# Shaping a nanobody against a SnoaL-like domain-containing protein

The target is a SnoaL-like domain-containing protein from Actinomycetes.

Target sequence: MTEKDMKALVERMYAAAMAGDVDAVDEIFAPGFYSHPMGTTGVEAVKNAWREILARYPELRVEADQMVAEGDTVAVRASVYPRPGADGEPAALLEMMRVEDGRIAELWAASNVSLR

Starting nanobody sequence: QVQLQESGGGLVQPGGSLRLSCAASGFTFSDYYMNWVRQAPEKGLEWVSAISDNGGNTYYKDSVKGRFTVSRDNAKNTLYLQMNSLKPEDAAQYYCAKYDFTSVGFILYRGQGTQVTVSS

This is the structural model for those sequences.
Amino acid sequence: MTEKDMKALVERMYAAAMAGDVDAVDEIFAPGFYSHPMGTTGVEAVKNAWREILARYPELRVEADQMVAEGDTVAVRASVYPRPGADGEPAALLEMMRVEDGRIAELWAASNVSLR
Amino acid sequence: QVQLQESGGGLVQPGGSLRLSCAASGFTFSDYYMNWVRQAPEKGLEWVSAISDNGGNTYYKDSVKGRFTVSRDNAKNTLYLQMNSLKPEDAAQYYCAKYDFTSVGFILYRGQGTQVTVSS
Repeated sequence: MTEKDMKALVERMYAAAMAGDVDAVDEIFAPGFYSHPMGTTGVEAVKNAWREILARYPELRVEADQMVAEGDTVAVRASVYPRPGADGEPAALLEMMRVEDGRIAELWAASNVSLR
Repeated sequence: QVQLQESGGGLVQPGGSLRLSCAASGFTFSDYYMNWVRQAPEKGLEWVSAISDNGGNTYYKDSVKGRFTVSRDNAKNTLYLQMNSLKPEDAAQYYCAKYDFTSVGFILYRGQGTQVTVSS
């Protein structure tokens, strides 16, 4: 998979998450996906999270500001809108994803985005 | 590293009061909303209350509104929960919590908790 293809997969993931498109989860994530931030294996936690995002935060927007790819891994610096307490500045989200067989197999995250 | 330490739990009679405290370190406390969550034996984690970063907005689960008051002291990096008119259904392990958004879920940071027991 090329760097361009991996970056496109990650962009698709953010768009699907914001739309609550749980039907896309099985196409974007590997069946054995491991989430370091959540400590979970498999895609059901992702589907539940995307349902919660759409239900509770329908105006939430994630923009991938910069993506860096090396080997099978994509790192993203992202902005999250809107956030409480951030006068004119978006919240910062840093995520790193390992891609395997055209799907996200593993994800790390660091975030200062606290939502209600 | 986010560190949260709850204290102030204990045994009270129905109708009694307790004040919980949470000492926070390892992050800039004043930048974040903070939460109280609780867990009764063999039950899931239940959200109780939240407070905005500057303390200007407070939020409560319907069943505790008017009885519980959340507050914070950003100079002391401390979160509080004043619990009045306690009921048997309020008995639980109480945790202060920070929720951080990620694209695949919300990261929960909490302490070890403090036990609240309400007995007649």

Every structure and binding change described here is a computational prediction, not a measurement.

## CDR3 and the hydrophobic pocket

The first design swaps the binder's Phe101 to Leu (numbering runs sequentially along each chain). This CDR3 ring sits in a pocket formed by the target's Ile53, Leu60, Val62, Val80, Leu93, Val113 and Leu115, while its backbone hydrogen-bonds to Ser111 and Val113. Here is the call: predicted binding is down. The variant has no reliable pose to inspect, but leucine may be too small for the pocket. The starting sequence remains the template, the best design so far and the base for the next swap.

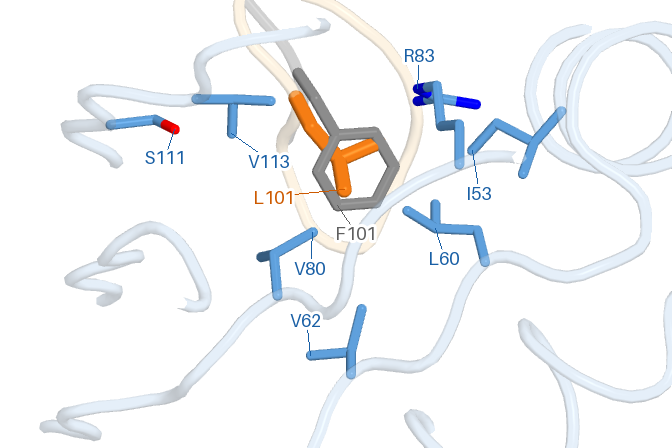
Phe101 to Leu, with the old side chain in gray, the new one in orange and target residues including Ile53, Leu60 and Val80 in blue. The close-ups each come from a single predicted structure, whose polar contacts are dashed; a bond that most other predictions lack is treated as absent in the text.

Next comes Ile107 to Lys, at a CDR3 position that rests against the target's Pro37. The prediction classes this mutant as affinity-neutral, and the template stays. Lysine still reaches Pro37, probably using its hydrocarbon stem in place of isoleucine. The binder's Tyr32 and Tyr33 lose their packing on the target's Ser114 and Arg116, respectively, at no evident net cost.

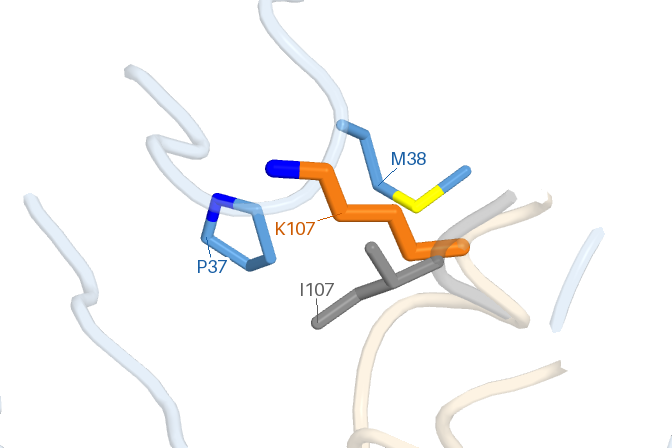
Ile107 to Lys beside the target's Pro37 and Met38.

Phe106 to Gln replaces a CDR3 ring that lies against the target's Glu52, Ile53, Tyr57 and Leu115. The swap makes no real difference to computed complex formation and is not kept. Glutamine contacts the target's Pro37 instead, and the pose shifts. The binder gives up contacts with Ser114, while its Asp31 finds the target's Arg56 and its Tyr33 moves from Arg116 to Glu52. These trades may cancel, and the large ring appears dispensable.

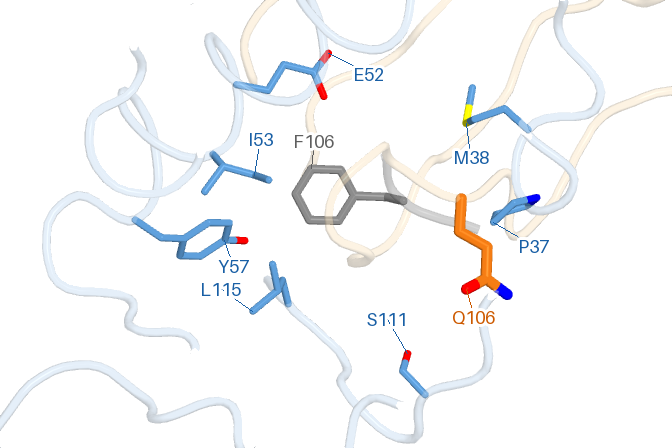
Phe106 to Gln with target residues including Pro37, Glu52, Ile53, Tyr57 and Leu115.

## CDR1 and the target's C-terminal tail

In CDR1, Tyr32 to Ser removes a ring that leans on the target's Asn112 and Ser114. This variant is predicted to bind more tightly than the template, and it takes over that role. Serine only grazes Ser114, but the backbone of the binder's Tyr33 now hydrogen-bonds to that residue, replacing a bond from the binder's Tyr99. The binder's Asn35 also meets the target's Arg116, and its Asp53 meets Gly85. The smaller side chain plausibly lets its neighbors settle against the tail.

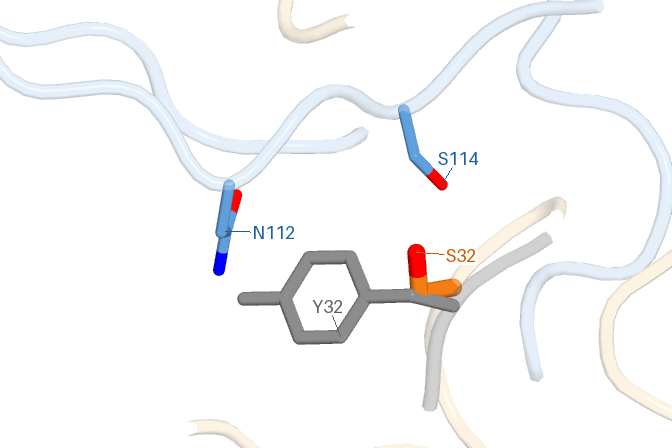
Tyr32 to Ser next to the target's Asn112 and Ser114.

With Ser32 in place, Asn35 to Trp changes the CDR1 residue that now touches the target's Arg116. The call for this swap: modelled binding is sharply down. No dependable pose emerges, so the reason is uncertain, though tryptophan may simply be too bulky to fit beside the tail.

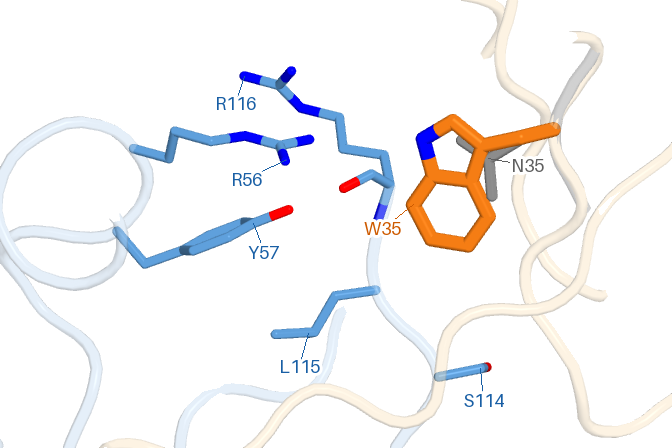
Asn35 to Trp, laid onto the template's pose, with target residues including Ser114, Leu115 and Arg116.

Asn35 to Asp keeps the shape of the residue facing the target's Arg116 and adds a negative charge. The mutant's predicted class is affinity-reducing, so Asn35 stays. Aspartate holds no lasting contact with the target, despite the nearby arginine. The binder's Tyr33 also comes away from the target's Pro84 and Leu115, and its Asp53 from Gly85. The position seems to suit a small, neutral amide.

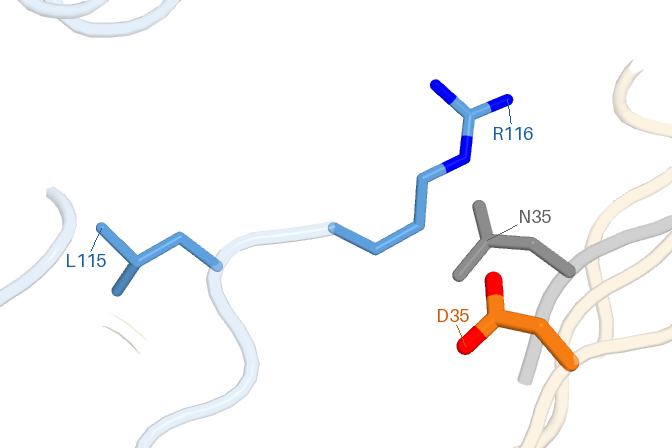
Asn35 to Asp near the target's Leu115 and Arg116.

## The pocket and the loops around it

Back in CDR3, Ile107 to Phe puts a ring where isoleucine meets the target's Pro37. The computed consequence for complex formation is a loss. Phenylalanine still touches Pro37, and the binder's Asp53 slips off the target's Gly85, which hardly explains the result. Since flexible lysine is tolerated here, a rigid ring may be the difficulty.

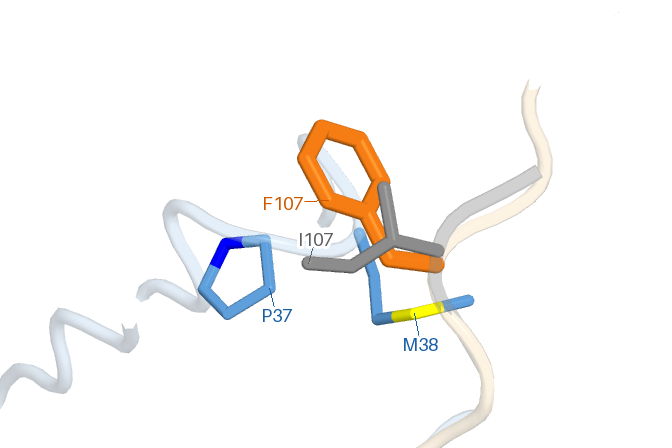
Ile107 to Phe beside the target's Pro37 and Met38.

Phe101 to Tyr adds a hydroxyl to the ring in the pocket, which in this template also touches the target's Met18. The variant is expected to bind about as tightly as the template, and Phe101 is retained. Tyrosine keeps the backbone hydrogen bonds and the pocket contacts apart from Met18, while the binder's Phe106 leaves the target's Glu52. Set beside the leucine result, this suggests that the pocket favors an aromatic ring.

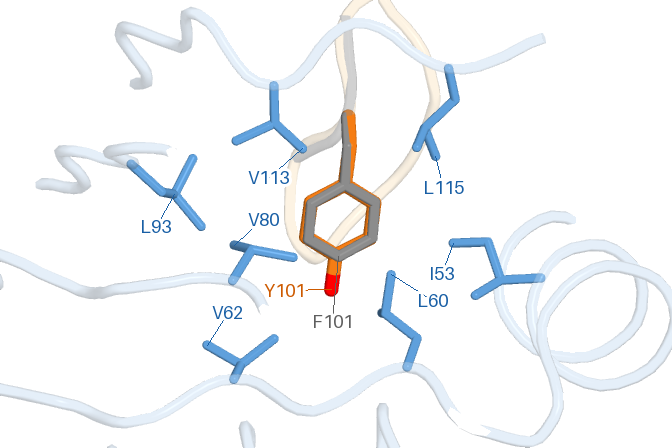
Phe101 to Tyr among the target's Ile53, Leu60, Val62, Val80, Leu93, Val113 and Leu115.

In CDR2, Asp53 to Ala trims a side chain that sits against the target's Gly85. Here the call is that predicted binding is flat, so the template is unchanged. Alanine makes no consistent contact with the target, which implies that the touch on Gly85 contributes little.

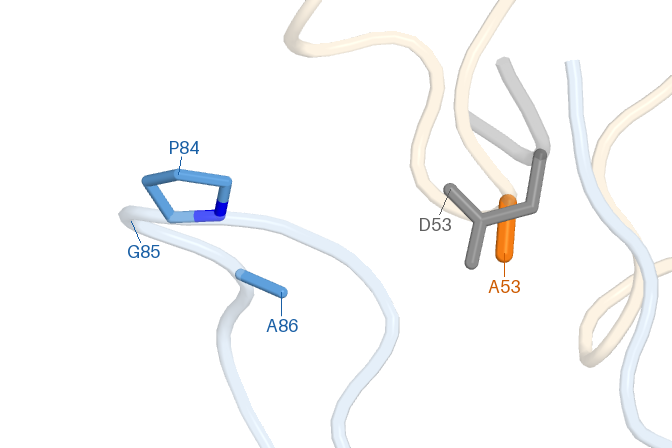
Asp53 to Ala by the target's Pro84, Gly85 and Ala86.

Tyr99 to Asp alters a CDR3 residue whose backbone hydrogen-bonds to the backbone of the target's Leu115. This mutant is computed to be affinity-reducing. Aspartate forms a hydrogen bond to the target's Tyr57, but the binder shifts, the Leu115 bond goes, and the binder's Tyr33 loses contacts with the target's Pro84, Ser114 and Leu115. The new bond apparently cannot make up for a looser hold on the tail.

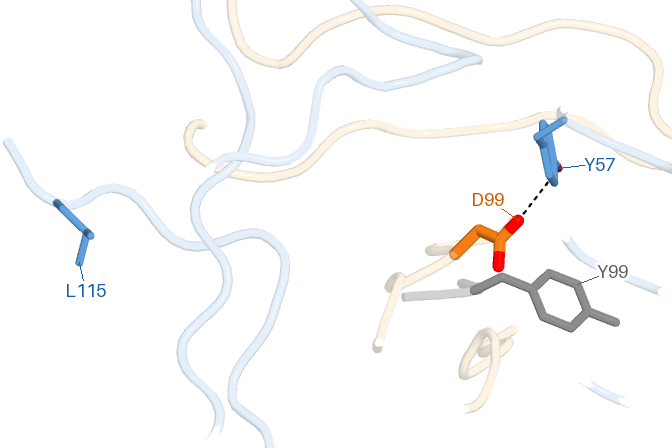
Tyr99 to Asp with the target's Tyr57 and Leu115.

One position along, Asp100 to Ile replaces an acid that only skims the target's Ser111, Val113 and Ser114. For complex formation, the modelled result is a gain, and this design becomes the template. Isoleucine nestles against Ser111 and Ser114, although the binder's Asp53 loses the target's Gly85 and its Phe101 loses Met18. A likely reason is that isoleucine packs closely without the cost of stripping water from an unpaired charge.

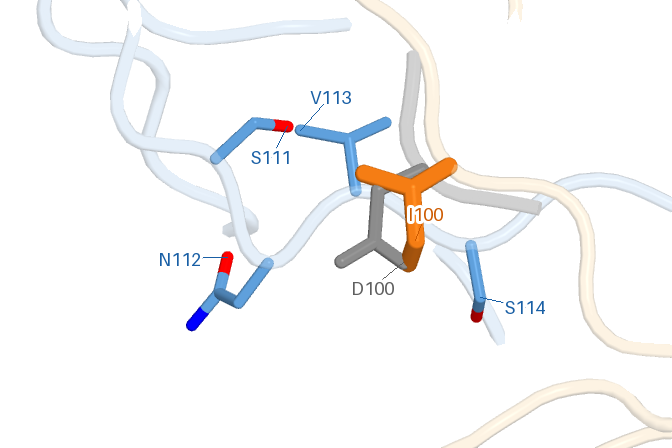
Asp100 to Ile alongside the target's Ser111, Asn112, Val113 and Ser114.

On the template carrying Ser32 and Ile100, Phe106 to Val shrinks the side chain that spans the target's Ala49, Glu52, Ile53, Tyr57 and Leu115. The variant is predicted to bind far more tightly and becomes the new template. Valine keeps just Ile53 and Leu115. Meanwhile the binder's Tyr99 now packs against Leu115, and its Phe101 regains the target's Met18. The binder's Asp53 ends up near the target's like-charged Asp87, evidently without cancelling the benefit. A compact hydrophobic residue may let CDR3 seat better while preserving the nonpolar contacts that glutamine gives up.

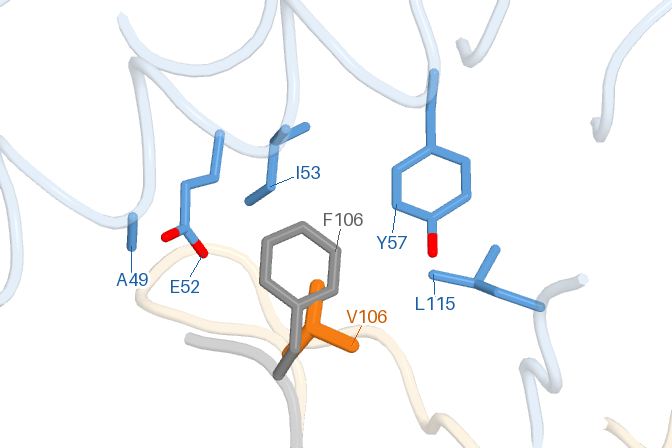
Phe106 to Val with the target's Ala49, Glu52, Ile53, Tyr57 and Leu115.

## Where CDR1 meets Ser114

Tyr33 to Glu changes a CDR1 residue that lies along the target's Ser114, Leu115 and Arg116 and bonds to Ser114 through its backbone. The call this time: predicted binding is steeply down. Glutamate only brushes Ser114 and Arg116, the hydrogen bond disappears, and the binder's Phe101 loses the target's Met18. As at position 35, an acid near Arg116 yields no salt bridge. The ring's broad surface is probably what matters.

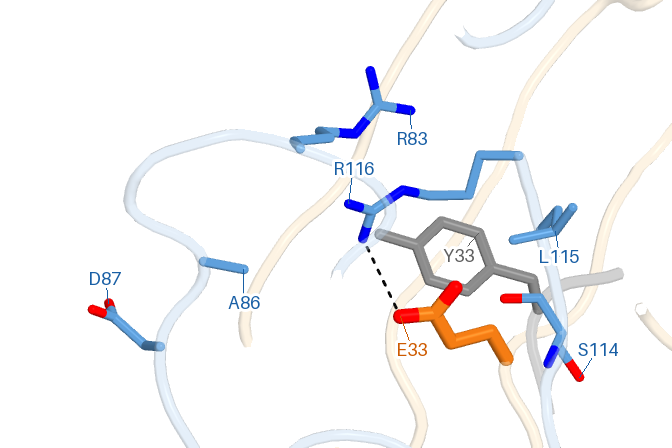
Tyr33 to Glu with target residues including Arg83, Ser114, Leu115 and Arg116.

Tyr33 to His sets a smaller, more polar ring against the same stretch of tail. The prediction puts this mutant in the affinity-reducing class, though the drop is smaller than with glutamate, and Tyr33 stays. Histidine retains the packing and backbone bond at the target's Ser114 and adds a hydrogen bond to Arg83, but it no longer covers Leu115 or Arg116. It seems to do only part of tyrosine's job.

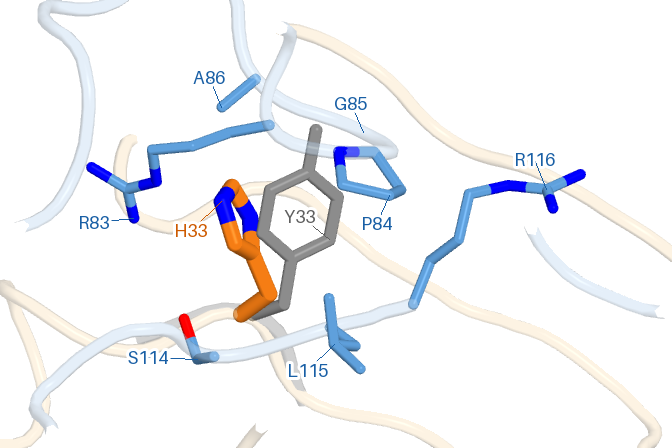
Tyr33 to His with target residues including Arg83, Ser114, Leu115 and Arg116.

## The CDR3 turn and the CDR2 edge

Gly105 to Tyr adds a large side chain where CDR3 passes lightly over the target's Met38, Ala49 and Ile53. The expected effect on complex formation is a large loss. The variant cannot be placed on the target with confidence. There may be no room for the ring, or the loop may need a backbone shape that glycine adopts most easily.

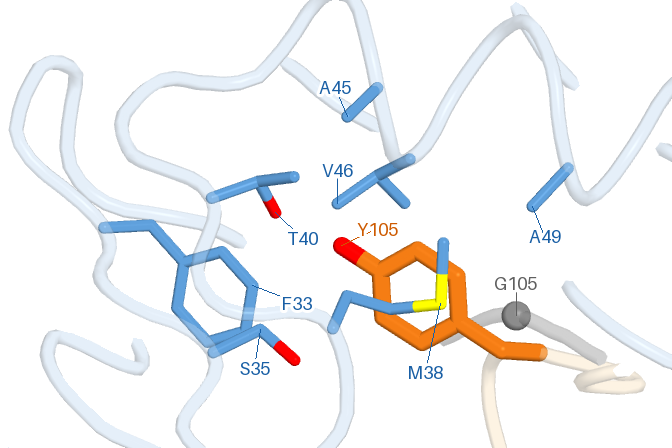
Gly105 to Tyr with target residues including Phe33, Met38, Val46 and Ala49.

In CDR2, Asn57 to Asp adds a charge to a residue in faint contact with the target's Gly85 and Asp87. This variant is predicted to bind about as tightly as the template and is not carried forward. Aspartate keeps only the glancing contact with Gly85, so the position is probably too peripheral for this swap to matter.

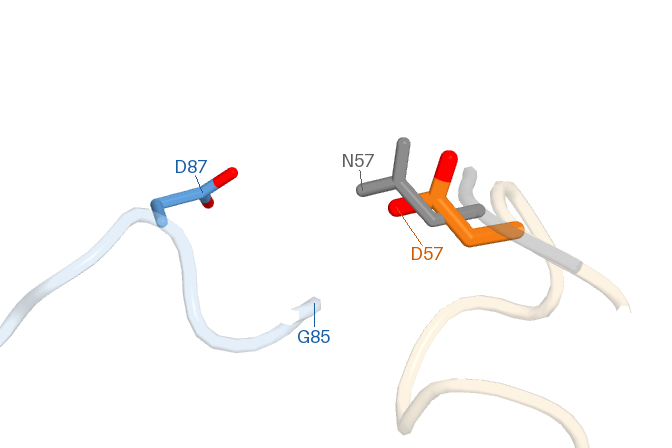
Asn57 to Asp near the target's Gly85 and Asp87.

## The whole interface

The best design overall combines Tyr32 to Ser, Asp100 to Ile and Phe106 to Val. It is predicted to bind far better than the starting nanobody, and its interface is modelled with confidence.

Final sequence: QVQLQESGGGLVQPGGSLRLSCAASGFTFSDSYMNWVRQAPEKGLEWVSAISDNGGNTYYKDSVKGRFTVSRDNAKNTLYLQMNSLKPEDAAQYYCAKYIFTSVGVILYRGQGTQVTVSS

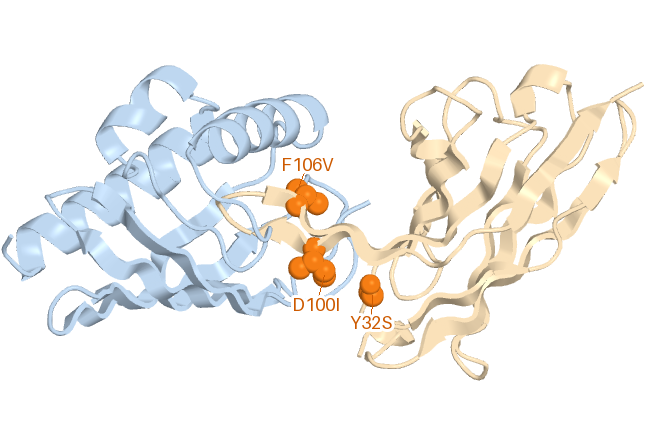
The final complex, with the target in pale blue, the binder in pale orange and the changed side chains Ser32, Ile100 and Val106 as orange spheres.

The predictions favor a binder that fills the target's hydrophobic pocket and holds its C-terminal tail. In CDR3, that means an aromatic ring at 101, either Phe or Tyr, supported by branched hydrophobic residues: Ile at 100 and the compact Val at 106. The binder's Thr102, Ser103 and Val104 also sit in the interface, with Ser103 hydrogen-bonding to the target's Trp50 and Glu95, but no swap tests their contribution.

Along the tail, the predictions favor the binder's Tyr33 and Tyr99, each combining packing with a backbone hydrogen bond, plus a neutral Asn at 35 and a small Ser at 32. CDR2 positions 53 and 57 are indifferent to the swaps tried, and 107 accepts Ile or Lys. The changes to avoid, by these predictions, are acids at binder positions 33, 35 and 99, histidine at 33, leucine at 101, and bulky rings at 35, 105 and 107.